Mutating a nanobody against Stage 0 sporulation protein A homolog

The nanobody covered a largely hydrophobic helix face on Stage 0 sporulation protein A homolog, along with an acidic patch and a neighboring loop of lysine, proline and phenylalanine. Every structure and binding outcome here was computed, and none was measured.

Target sequence: MGELKFVVVDDAVFMRTLIKRMIEENINYHVVGEGANGREAIEQAKRNQPDIMTLDITMPEMDGIMAIKEILEVSPATKIIMVSAMGQQAMVIDAIKMGAKDFIVKPFDKTRVQQAIENVINL

Starting nanobody: QLQLVESGGGLVQAGGSLRLSCTASGSALMMGWFRQGPGKEREFVAVILLQVDFTYYVDSVKGRFTISRDNAKNTLYLQMNSLKSEDTAVYYCAASKTWSSNTFDYWGKGTRVTVSS

Here is the predicted structure of the unmutated complex.
Amino acid sequence: MGELKFVVVDDAVFMRTLIKRMIEENINYHVVGEGANGREAIEQAKRNQPDIMTLDITMPEMDGIMAIKEILEVSPATKIIMVSAMGQQAMVIDAIKMGAKDFIVKPFDKTRVQQAIENVINL
Amino acid sequence: QLQLVESGGGLVQAGGSLRLSCTASGSALMMGWFRQGPGKEREFVAVILLQVDFTYYVDSVKGRFTISRDNAKNTLYLQMNSLKSEDTAVYYCAASKTWSSNTFDYWGKGTRVTVSS
């Protein structure tokens, strides 16, 4: 149908709230879980089997790049969109090599978020 | 290189109001307020992300506190209404030139707010 399940992973509650609002501007998109680090991202991927995960690169304990392989092991159909800060191009390239499908760079707006989702929906 | 100076703290009775100011020496993409109460760790209060007109507040202050900014003056404000004794803290202005989700790179020295019963 058109409904998609999302997990949003970022260590800041306000950032997860912002990203969730931007995703859920499309009524068919549902954030079904959140995580604050790479370990929680893996747990959420296993629990929710999301269609798409937004995954911040820099987080305490376990960063997003370290989690990509295991996320895809526990949820092979999940499309990972990396969320990066400016100046993290090398890390984004590494994430894409490890299986992430697209990325967005902070600062971003709702149009960029929706476009990144559209870029990965049919992969 | 980005300097932040807070002002507006003081003694106020419970139920009262106070407005904090933070003057910045330059621009930032994220600005916010944190506070540290007696014997407590520093905690998040509010943030404003100017590019996307987004504000966010810790639950304990929602509806009572308002964060805003005067871009022409590079000044961040925190309007605090309906103050409670648990709002007693040193309030810190913080800023980042990026949307770094877990760090603010620049901090003021703080301004003290005491709410008396």

Residues are numbered sequentially along each chain, without an antibody numbering scheme. At the start, the binder's M30, V47, L49, F54 and Y56 surrounded F14 on the target helix. Binder W99 lay between that helix and the loop from K106 to F108, while binder S101 and N102 made hydrogen bonds to the acidic patch of D10 and D11.

Predicted binding with the first mutation, F54I, worsened sharply. Binder F54 had lain against target F14, T17, L18 and R21, and the mutant could not be placed reliably. A shorter, branched isoleucine probably could not span the same stretch of helix.

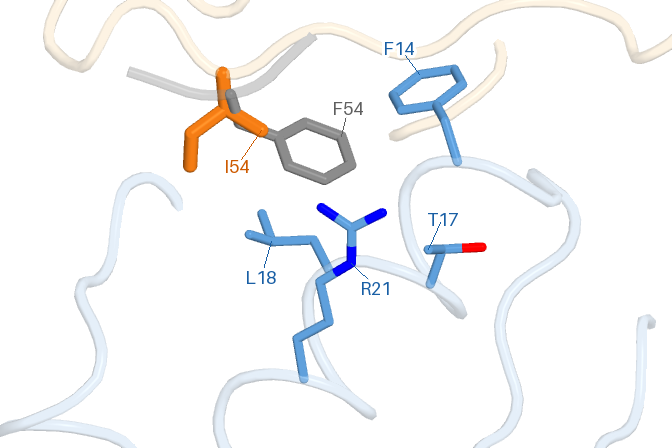
F54I overlaid on the earlier pose, with the old side chain gray, the new one orange, and target F14, T17, L18 and R21 blue. Here and below, any dashes link polar atoms that lie close in one sampled model; some don't hold up in repeat predictions, and the text doesn't count them.

M30W with S101R seemed to diminish predicted affinity greatly. Binder M30 had touched target F14, and S101 had hydrogen-bonded to target D10 and D11. No convincing complex formed, although arginine can pair with aspartates. Either large replacement may have crowded the interface.

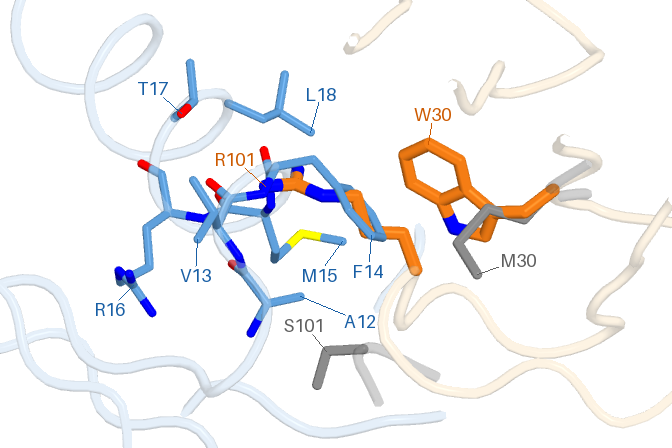
M30W and S101R overlaid on the earlier pose, beside target residues A12 to L18.

When Y56F and S101H were introduced, modelled binding weakened. The binding mode became uncertain. One mutation removed the hydroxyl from a ring resting on target V13, F14 and T17, and the other put an imidazole beside the aspartates. Their effects could not be separated.

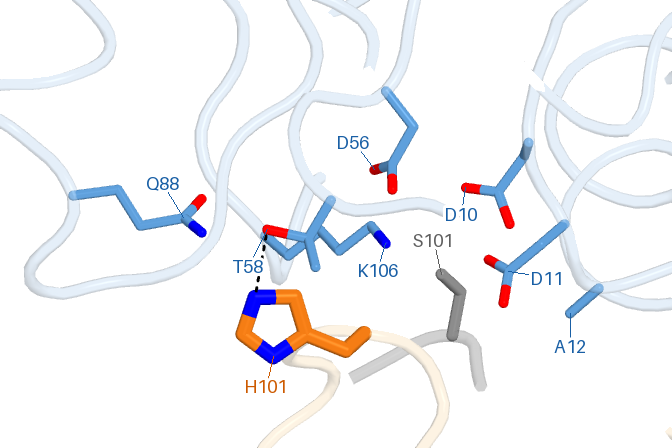
S101H with nearby target residues, including D10, D11, A12 and K106.

Predicted binding with Q51S held. Binder Q51 had rested on target P107, whereas the shorter serine made no lasting contact, so that interaction appeared dispensable. With no clear gain, the starting nanobody remained the best design so far.

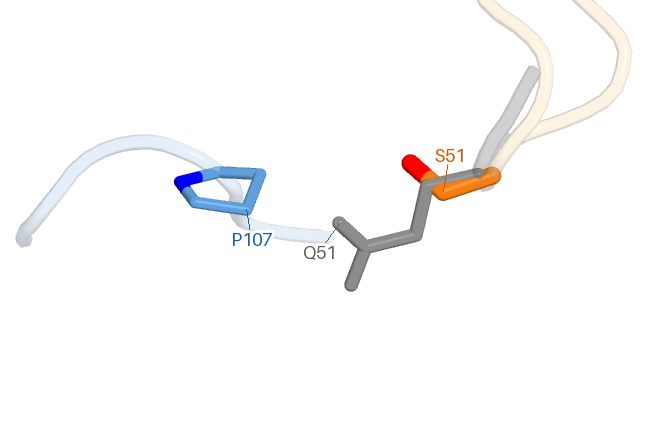
Q51S beside target P107.

S101F seemed to cut computed affinity severely. Phenylalanine lacked serine's hydroxyl for bonding to target D10 and D11, and the mutant found no dependable pose. A bulky, nonpolar ring was probably a poor match for this charged patch.

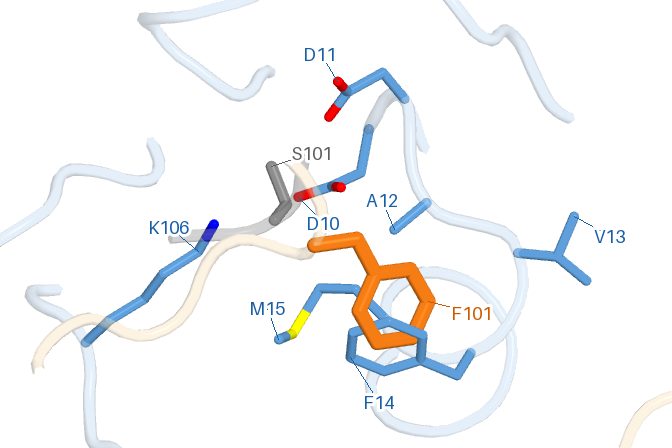
S101F overlaid on the earlier pose, near target D10 to M15 and K106.

With M30F in the binder, binding was predicted to weaken. Methionine's contact with target F14 gave way to an uncertain placement. Aromatic rings often pack well together, but this position may have needed a more flexible side chain.

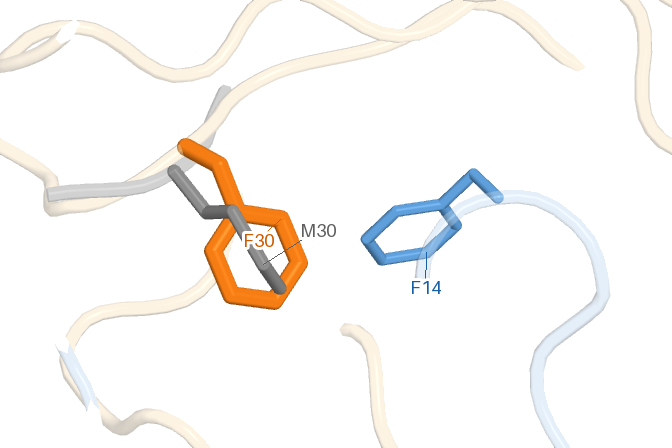
M30F beside target F14.

Modelled binding with V47F fell steeply. Binder V47 had been one of the residues enclosing target F14, and the mutant had no well-defined pose. The larger ring probably took up room that F14 needed.

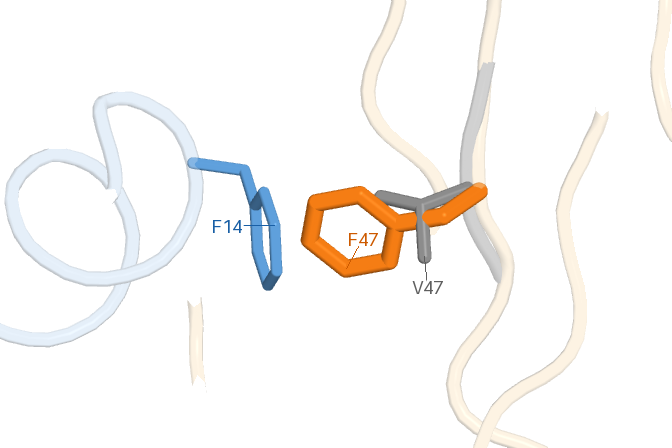
V47F overlaid on the earlier pose, beside target F14.

M30L appeared to lower predicted affinity substantially. Leucine kept the hydrophobic character of the methionine that had touched target F14, yet no reliable complex emerged. Shape may therefore have mattered more than greasiness, since leucine branches where methionine stays slender.

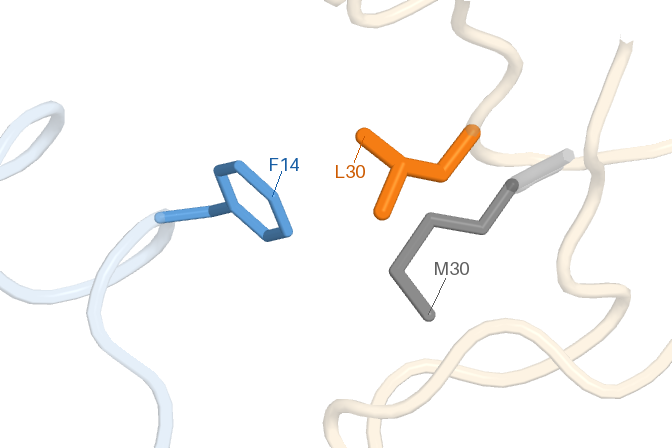
M30L beside target F14.

When K97N was introduced, expected binding stayed about the same. Neither lysine nor asparagine engaged the target consistently, and binder L29 lost its contact with target P107 at no evident cost. The mutation was not kept.

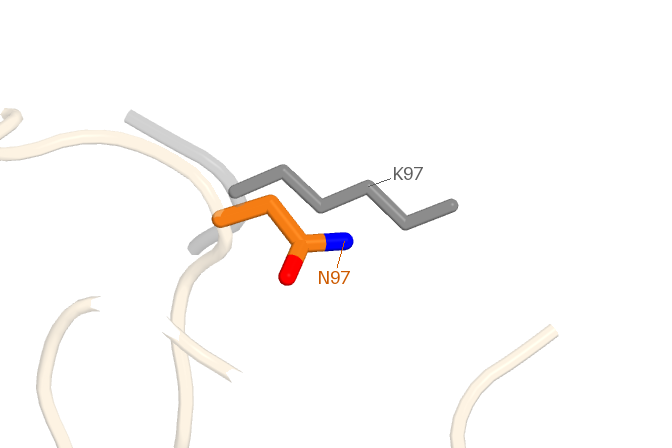
K97N, with no target residue close enough to be drawn.

Predicted binding with V52I and Y56A worsened, and the pose became doubtful. Isoleucine added bulk where binder V52 had met target L18, while alanine removed the ring covering target V13, F14 and T17. Either change could have been responsible.

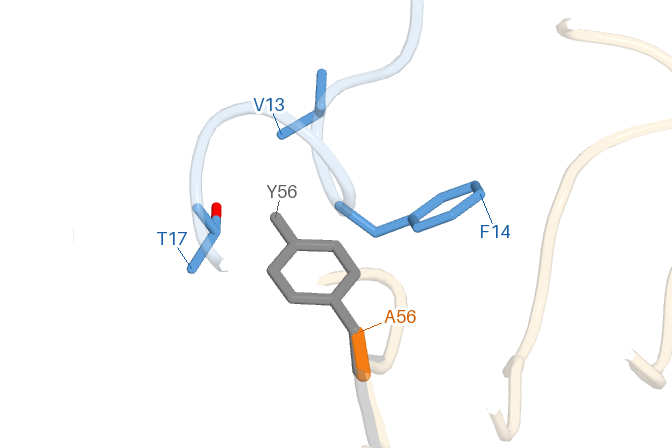
Y56A overlaid on the earlier pose, with target V13, F14 and T17.

L49I with W99S seemed to reduce modelled affinity. Binder L49 had touched target F14, and W99 had nestled among target M15, L18, K106, P107 and F108. The mutant could not be positioned with confidence. Serine could hardly fill an indole's space, but the altered branching at position 49 may also have contributed.

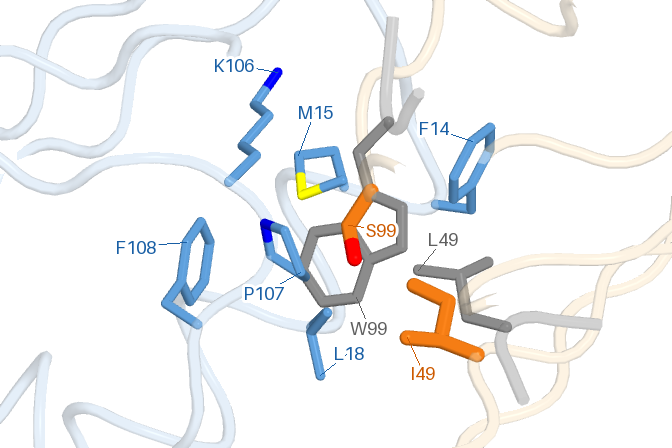
L49I and W99S with target F14, M15, L18 and K106 to F108.

Once Y56V was introduced alone, computed binding weakened. Tyrosine's contacts with target V13, F14 and T17 gave way to an unsettled pose, suggesting that valine was too short to cover this part of the helix.

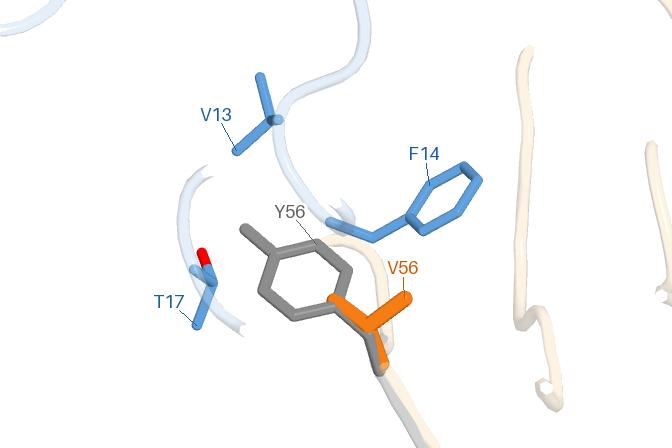
Y56V overlaid on the earlier pose, with target V13, F14 and T17.

Predicted binding with S100G improved. Binder S100 had made no persistent contact, whereas glycine lightly brushed target A12, F14, M15 and K106. Removing the side chain may have let the loop bend closer. The gain came although binder L29 and Q51 lost their packing against target P107, and binder S101 its hydrogen bond to target D10. This mutant became the best design so far.

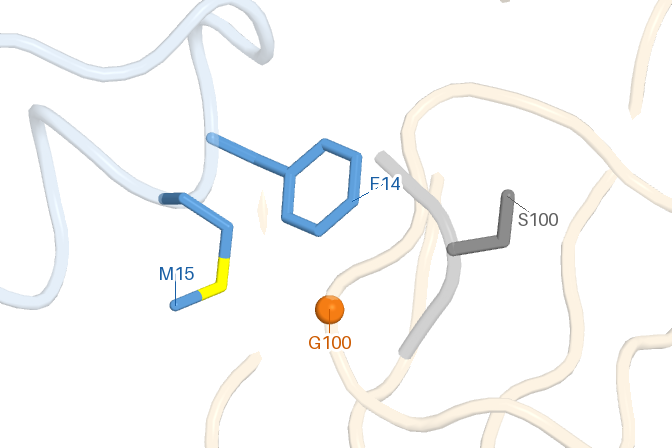
S100G near target F14 and M15, with the old binder overlaid on the new pose.

Added to the S100G design, V52L and F54Y seemed to diminish predicted affinity markedly. Binder V52 had only grazed target F108, while F54 still lay along target F14, T17, L18 and R21. The mutant had no trustworthy pose. The longer leucine or the added hydroxyl may have fitted poorly, but neither was tested alone.

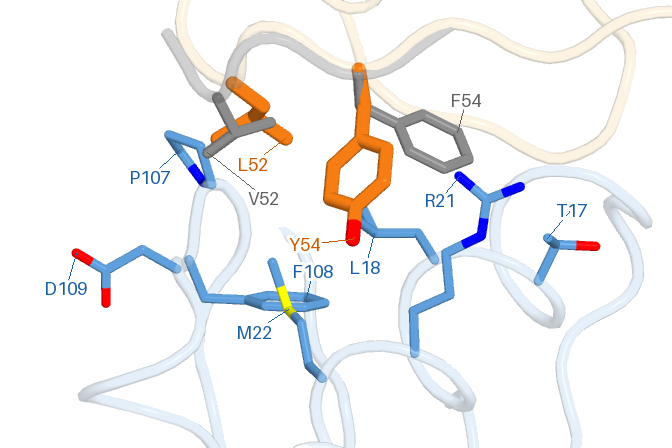
V52L and F54Y overlaid on the earlier pose, near target residues including T17, L18, R21 and F108.

When Y56E and W99L were put into the S100G design, modelled binding became far weaker. No credible placement remained. Glutamate brought a charge to the site facing target V13, F14 and T17, and leucine offered less surface than tryptophan to target M15, L18 and K106 to F108. Both plausibly eroded the packing.

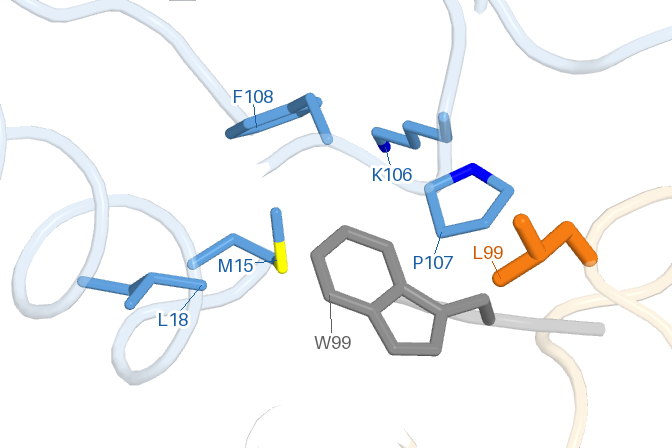
W99L overlaid on the earlier pose, with target M15, L18 and K106 to F108.

Predicted binding with M30Q and Q51S improved greatly over S100G alone, and both mutations were kept. Glutamine rested on target F14 as methionine had, and position 51 still only skimmed target P107. The new interaction lay elsewhere, in a backbone hydrogen bond from binder G100 to target K106. Glutamine's slender, flexible shape may have suited F14, but the local contacts did not explain so large a gain. The earlier neutral result for Q51S pointed toward M30Q, although that test lacked G100 and a joint effect remained possible.

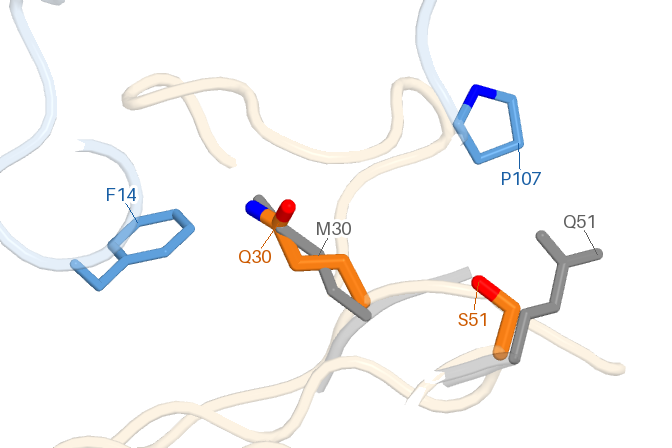
M30Q and Q51S with target F14 and P107.

The best design overall carried M30Q, Q51S and S100G. It was predicted to bind far better than the starting nanobody, with moderate confidence in its modelled interface.

Final nanobody: QLQLVESGGGLVQAGGSLRLSCTASGSALQMGWFRQGPGKEREFVAVILLSVDFTYYVDSVKGRFTISRDNAKNTLYLQMNSLKSEDTAVYYCAASKTWGSNTFDYWGKGTRVTVSS

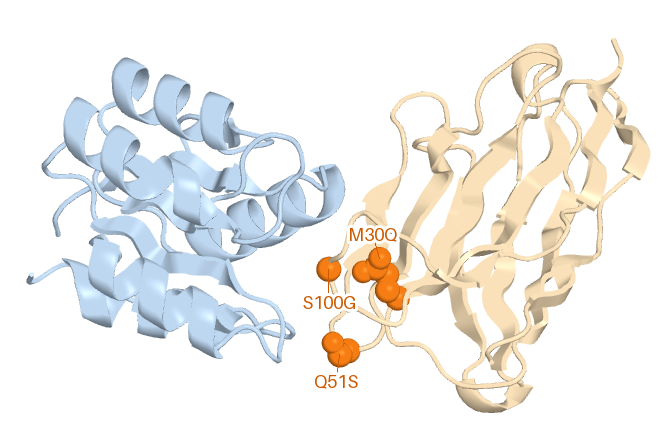
The final complex, with the target pale blue, the binder pale orange and the side chains that differ from the start as orange spheres.

The predictions favored a binder that enclosed target F14 with Q30, V47 and L49, laid aromatic F54 and Y56 along the helix, and bridged helix and loop with the large ring of W99. The case for W99 rested mainly on its contacts, since it was never mutated alone. At binder position 30 they favored a slender, flexible chain, and at position 100 a glycine, whose backbone could reach target K106. Near the acidic patch they favored small polar residues, with binder N102 touching target D11 and A12 and hydrogen-bonding to the D11 backbone. Binder positions 51 and 97 tolerated the changes tried. The choices to avoid, by these predictions, were a ring or leucine at position 30, bulk at 47 or 101, and smaller aliphatic residues in place of the rings at 54 and 56.